The target is a thioredoxin-like fold domain-containing protein from Bacteroidota.

Target sequence: MNERNAIKIEMFYTLTCPNCKIMKRLISEVLPDFGDKFSFKKSLANSPIGMYKTMKLGVTTVPTLLIDNKIIFKSVPTKEELLNKLSSY

Starting nanobody, numbered sequentially along the chain: DVQLVESGGGLVQAGGSLRLSCAASGFTIGDSFMYWGRQAPGKGREWVSGISDRGGRTAYASSVKGRFTISRDNAKNTLYLQMNNLKPEDTALYYCAKQELTFGEDHFETIVYYWGQGTQVTVSS

None of these binders was made or assayed, so all structures and binding effects are predictions.

## Trial 1: Position 59

The first mutation was Ala59 to Val, in CDR2 of a starting nanobody that could not be placed reliably on the target. Predicted binding was essentially unchanged. The placement stayed uncertain, leaving no contacts to interpret, and the starting design remained the incumbent.

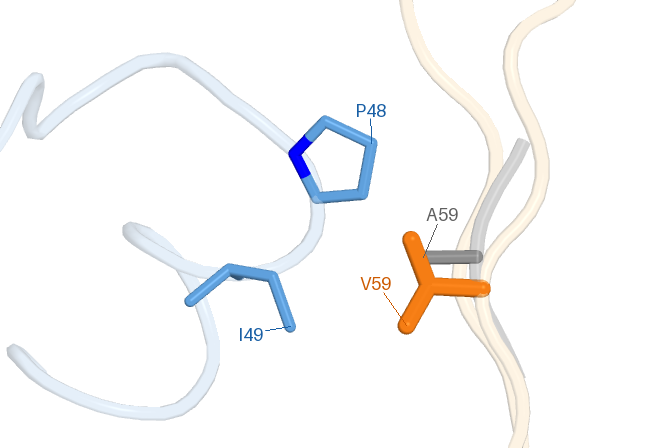
Ala59 to Val near target Pro48 and Ile49, with the old side chain gray, the new one orange and target residues blue. In every panel, a dashed line is a polar contact in that particular model; the text goes by what most predictions agree on, which may be fewer bonds.

## Trial 2: Positions 33 and 108

Phe33 to Ala in CDR1 was paired with Phe108 to Ser in CDR3; neither phenylalanine had dependable contacts. The pair ranked far better and became the incumbent. Ala33 rested against target Asn46 and Met51, while Ser108 grazed target Asn19 and Val62. Removing a bulky ring may have let the surfaces meet, but neither mutation can be credited alone.

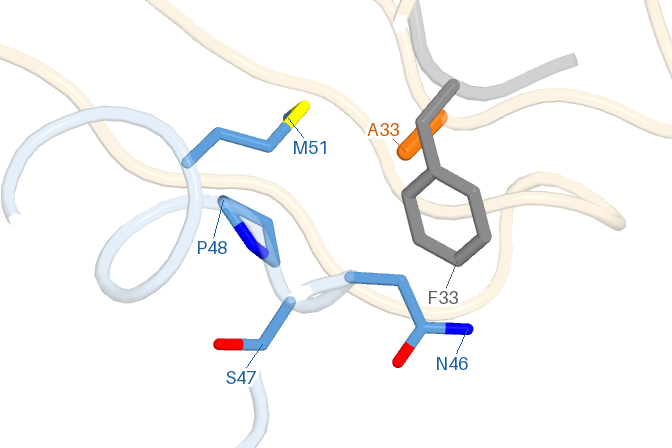
Phe33 to Ala with target Asn46, Ser47, Pro48 and Met51.

## Trial 3: Position 107

His107 to Gly removed a CDR3 side chain at a position that skimmed target Cys17, Pro18 and Asn19. It was predicted to boost binding and was kept. Gly107 formed a backbone-to-backbone hydrogen bond with target Asn19, probably because glycine can adopt conformations that strain other residues.

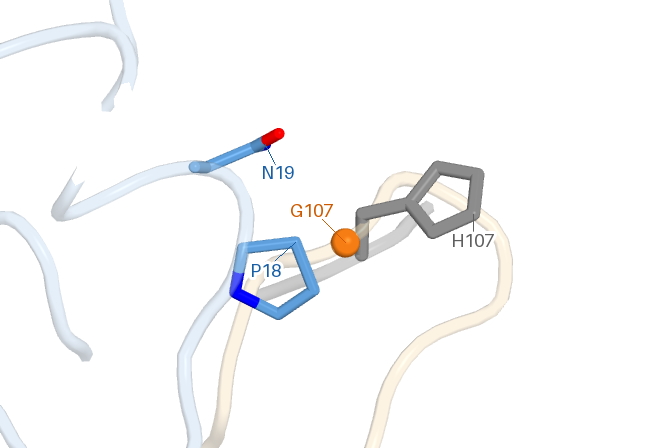
His107 to Gly with target Pro18 and Asn19.

## Trial 4: Position 58

Thr58 to Tyr enlarged a CDR2 residue in faint contact with target Pro48. The variant ranked level with the incumbent and was not kept. Tyrosine made the same marginal contact, so its ring apparently found nothing more to cover.

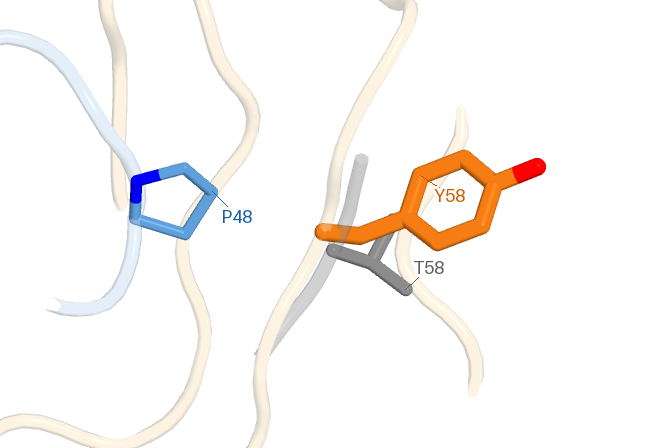
Thr58 to Tyr beside target Pro48.

## Trial 5: Positions 51 and 52

Ile51 to Val and Ser52 to Gly trimmed CDR2, where Ile51 had brushed target Pro48 and Met51, and Ser52 had packed against that proline. Predicted binding hardly moved, and the incumbent stayed. Val51 retained both light contacts, while Gly52 only grazed target Asn46 and Pro48, suggesting that the removed atoms contributed little.

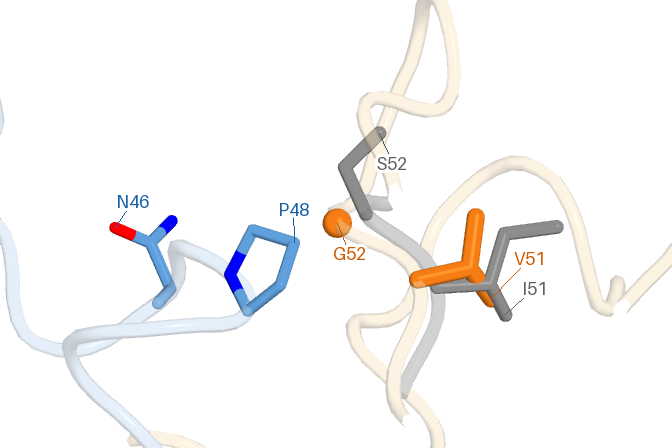
Ile51 to Val and Ser52 to Gly with target Asn46 and Pro48.

## Trial 6: Position 107

Gly107 to Thr replaced the CDR3 glycine bonded to the backbone of target Asn19. The result was expected to be a much weaker binder than the incumbent. Threonine still hydrogen-bonded to that asparagine, but no longer backbone to backbone. Its β-branched side chain may have restricted the loop's shape.

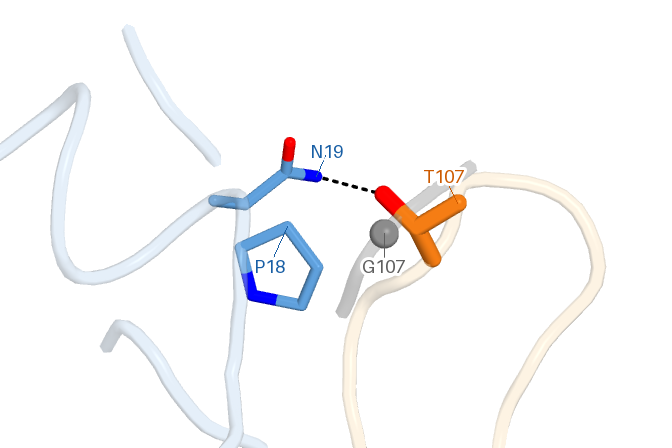
Gly107 to Thr with target Pro18 and Asn19.

## Trial 7: Positions 99 and 102

CDR3 received Gln99 to Tyr and Thr102 to Ile. Gln99 had hydrogen-bonded to the backbone of target Ala45 and lain against target Asn46 and Met51; Thr102 had no persistent contact. The pair was computed to be favorable and became the incumbent.

Tyr99 preserved the glutamine's contacts, packed against target Ala45 and hydrogen-bonded to target Thr54, which lost its bond to binder Tyr113. Binder Glu109 and Ile111 gained packing on target Thr14 and Val59, respectively. A rigid ring with a polar tip plausibly suited this partly polar patch. Ile102 made no lasting contact, but its contribution could not be separated.

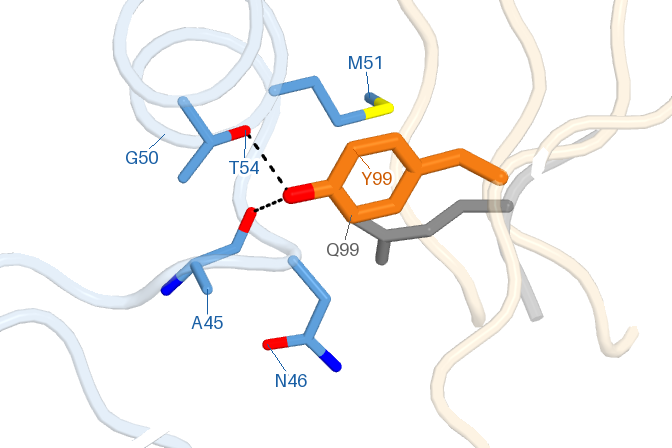
Gln99 to Tyr with target Ala45, Asn46, Gly50, Met51 and Thr54.

## Trial 8: Position 50

Gly50 to Tyr added a ring where CDR2 lightly touched target Pro48 and Met51. It ranked far worse than the incumbent. Tyr50 packed against both residues, and other contacts appeared, but binder Tyr35 and Trp47 lost target Met55, and binder Ser52 lost its packing on target Pro48. The ring probably pushed its neighbors out of position.

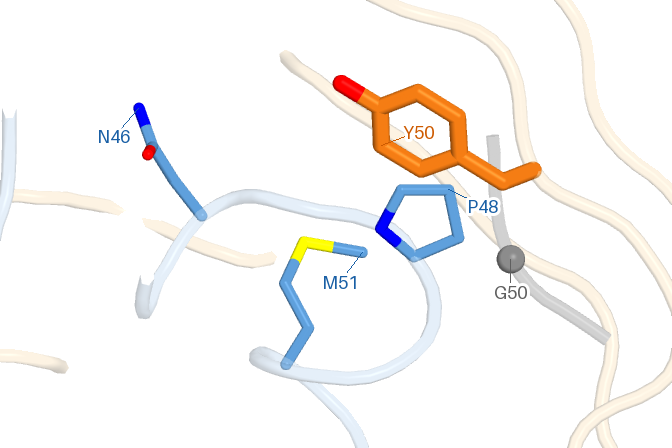
Gly50 to Tyr with target Asn46, Pro48 and Met51.

## Trial 9: Position 113

Tyr113 to Leu replaced a CDR3 ring lying against target Met55. The mutation was computed to be neutral and was not adopted. Leucine had no consistent target contact, implying that this packing was dispensable.

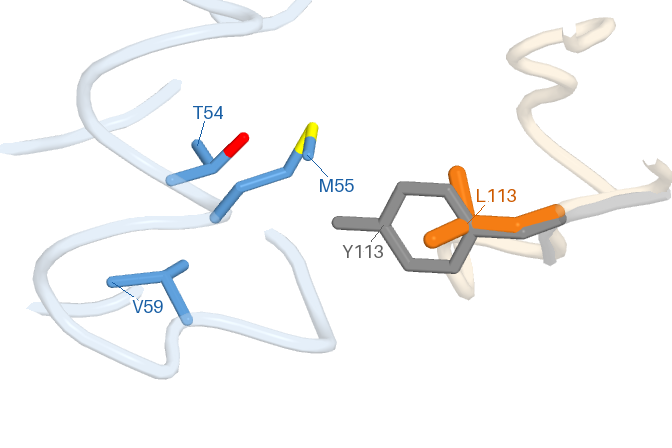
Tyr113 to Leu with target Thr54, Met55 and Val59.

## Trial 10: Position 109

Glu109 to Asp shortened a CDR3 side chain by one methylene. The glutamate had hydrogen-bonded to target Thr14 and Thr16, packed against target Thr14, Cys17 and Val62, and paired with that valine's backbone. Predicted binding was far weaker.

Asp109 kept its contacts with target Val62 and its bond to target Thr14, but lost the rest. Binder Phe103 and Tyr113 also lost packing, although binder Ser108 gained a hydrogen bond to target Asn19. Since the charge was unchanged, insufficient reach was the likely problem.

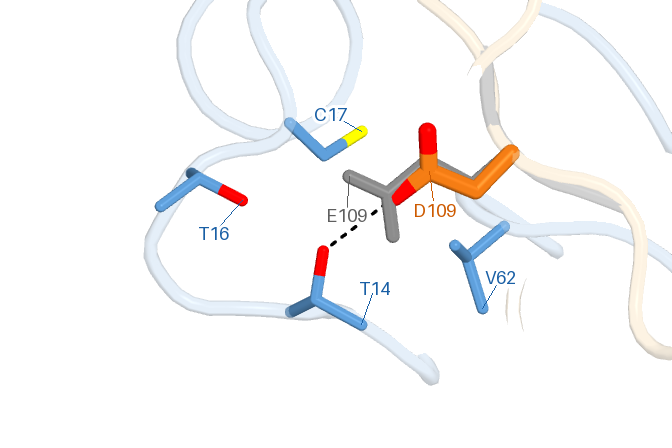
Glu109 to Asp with target Thr14, Thr16, Cys17 and Val62.

## Trial 11: Positions 57 and 113

Arg57 to Ala in CDR2 and Tyr113 to Thr in CDR3 shrank residues touching target Pro48 and Met55, respectively. The design ranked about the same, so the incumbent stood. Ala57 still reached the proline, Thr113 had no stable contact, and binder Phe103 shifted from target Thr16 to Pro18. Neither large side chain appeared essential.

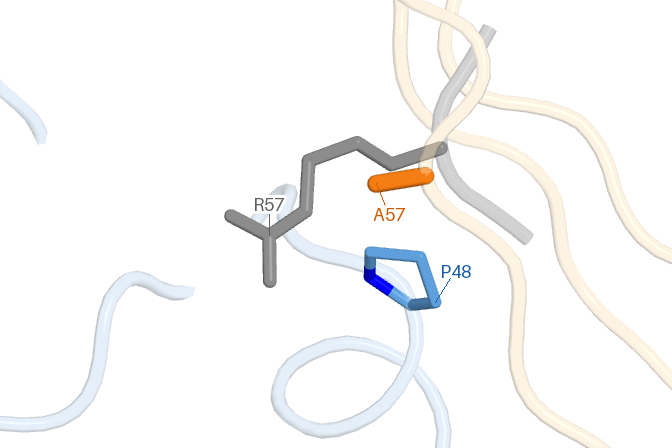
Arg57 to Ala beside target Pro48.

## Trial 12: Position 103

Phe103 to Ile changed a CDR3 residue resting on target Thr16. Predicted binding was similar, and the incumbent was retained. Isoleucine settled against target Pro18 instead, perhaps trading one modest contact for another.

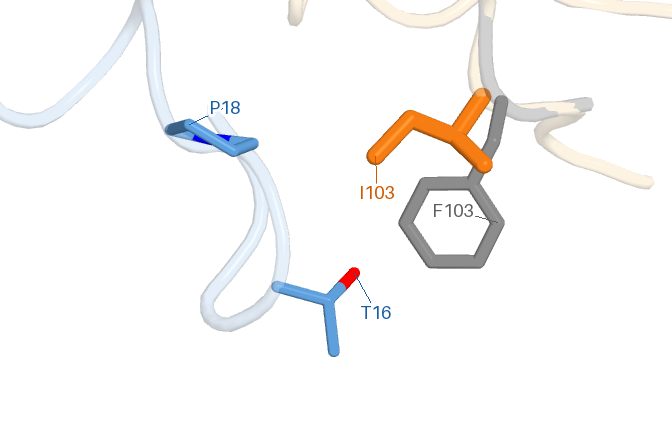
Phe103 to Ile with target Thr16 and Pro18.

## Trial 13: Positions 59 and 110

Ala59 to Phe in CDR2 accompanied Thr110 to Ser in CDR3. Ala59 had fitted against target Pro48 and Ile49, while Thr110 skimmed target Thr60 and Thr61. The pair was predicted to diminish binding sharply. Ser110 kept the faint contacts, but Phe59 lost target Ile49. Amid other rearrangements, binder Trp47 lost target Met55, and binder Tyr99 lost its bond to target Thr54. Crowding by the ring was plausible, though this trial did not isolate it.

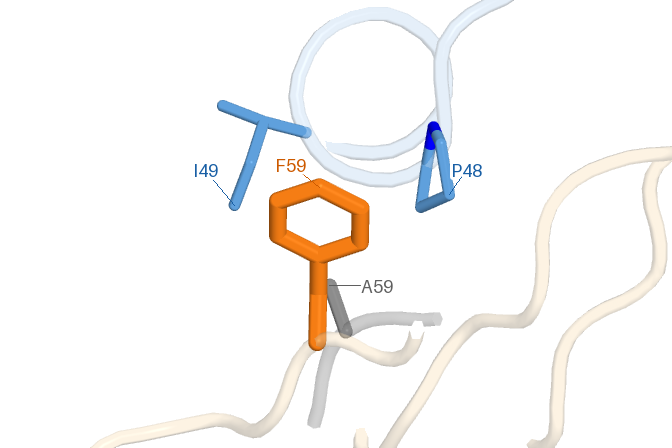
Ala59 to Phe with target Pro48 and Ile49.

## Trial 14: Positions 101 and 109

Leu101 to Val and Glu109 to Gln both altered CDR3. Leu101 had packed against target Thr14 and Asn46, and Glu109 had engaged target Thr14, Thr16, Cys17 and Val62. The combination ranked far worse. Val101 lost target Asn46, whereas Gln109 kept all the glutamate's contacts. The cause could have been reduced packing, weaker hydrogen bonds from a neutral amide, or both.

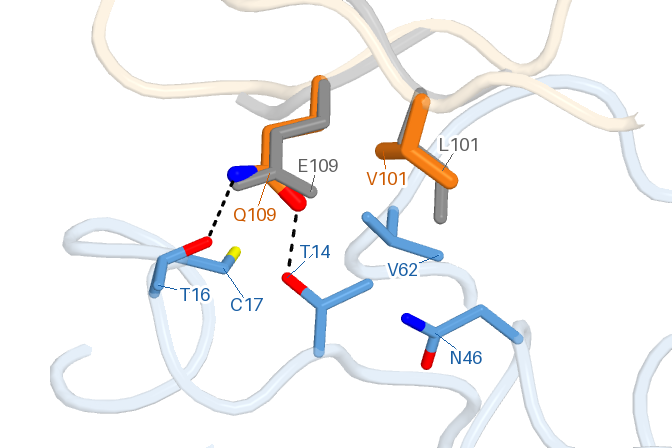
Leu101 to Val and Glu109 to Gln with target Thr14, Thr16, Cys17, Asn46 and Val62.

## Trial 15: Position 59

Ala59 to Trp enlarged the CDR2 residue seated against target Pro48 and Ile49. It was computed to be strongly unfavorable. Tryptophan kept both contacts, but binder Arg57 and Phe103 lost packing, and the hydrogen bond to target Thr54 passed from binder Tyr99 to Tyr113. The resemblance to Trial 13 suggested that bulk here displaced the wider interface.

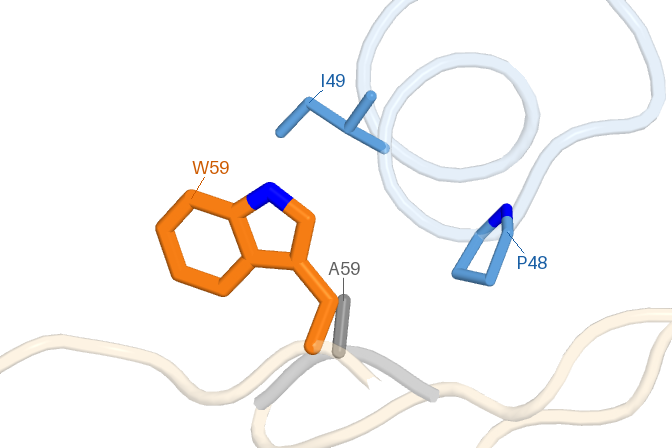
Ala59 to Trp with target Pro48 and Ile49.

## Trial 16: Position 107

Gly107 to Tyr placed a ring where CDR3 paired with the backbone of target Asn19. This variant was expected to be a weaker binder. The bond survived, Tyr107 packed against target Pro18, and binder Phe103 moved from target Thr16 to Pro18. These contacts did not explain the decline; the loop may have favored glycine's conformational freedom.

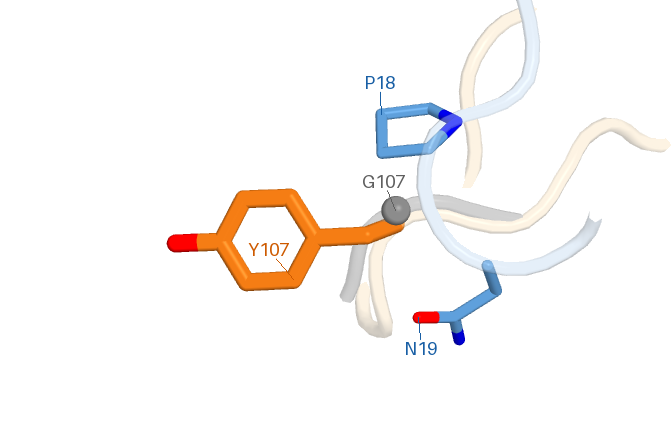
Gly107 to Tyr with target Pro18 and Asn19.

## Trial 17: Positions 35 and 99

Tyr35 to Trp in CDR1 was combined with Tyr99 to Phe in CDR3. Tyr35 had touched target Met55, while Tyr99 had packed against target Ala45, Asn46 and Met51 and hydrogen-bonded to target Ala45 and Thr54. Predicted binding was much weaker. Phe99 kept the packing but lost both bonds, Trp35 additionally reached target Met51, and neighboring contacts shifted. The missing hydroxyl was a likely cause, although the larger Trp35 may have contributed.

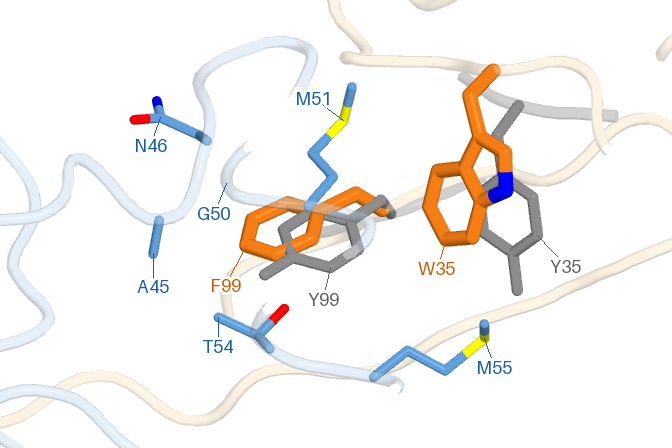
Tyr35 to Trp and Tyr99 to Phe with target Ala45, Asn46, Met51, Thr54 and Met55.

## What the predictions favor

The best design came from Trial 7 and ranked far better than the start. It carried Phe33 to Ala, Gln99 to Tyr, Thr102 to Ile, His107 to Gly and Phe108 to Ser.

Final sequence: DVQLVESGGGLVQAGGSLRLSCAASGFTIGDSAMYWGRQAPGKGREWVSGISDRGGRTAYASSVKGRFTISRDNAKNTLYLQMNNLKPEDTALYYCAKYELIFGEDGSETIVYYWGQGTQVTVSS

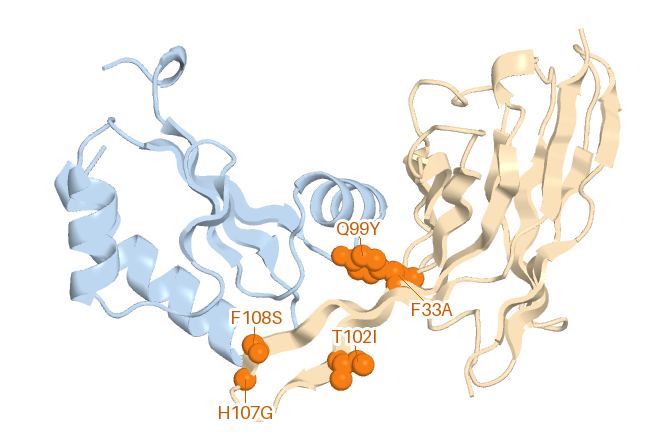
The final complex, with the target pale blue, the binder pale orange and side chains differing from the start as orange spheres.

The predictions favor precise hydrogen bonding from CDR3: a long, acidic Glu109 reaching target Thr14 and Thr16, a flexible Gly107 pairing with target Asn19, and probably the hydroxyl of Tyr99 linking target Ala45 and Thr54. Binder Leu101 adds packing, and binder Ile111, never mutated, pairs with the backbone of target Thr60.

Around target Pro48, Ile49 and Met51, the predictions favor small binder residues, namely Gly50, Ala59 and probably Ala33, with binder Tyr35 and Trp47 covering target Met55. Binder positions 51, 52, 57, 58, 103 and 113 tolerated the mutations tried. The changes to avoid, on these predictions, are large rings at binder positions 50 and 59, replacing Gly107, shortening Glu109, and restoring both Phe33 and Phe108.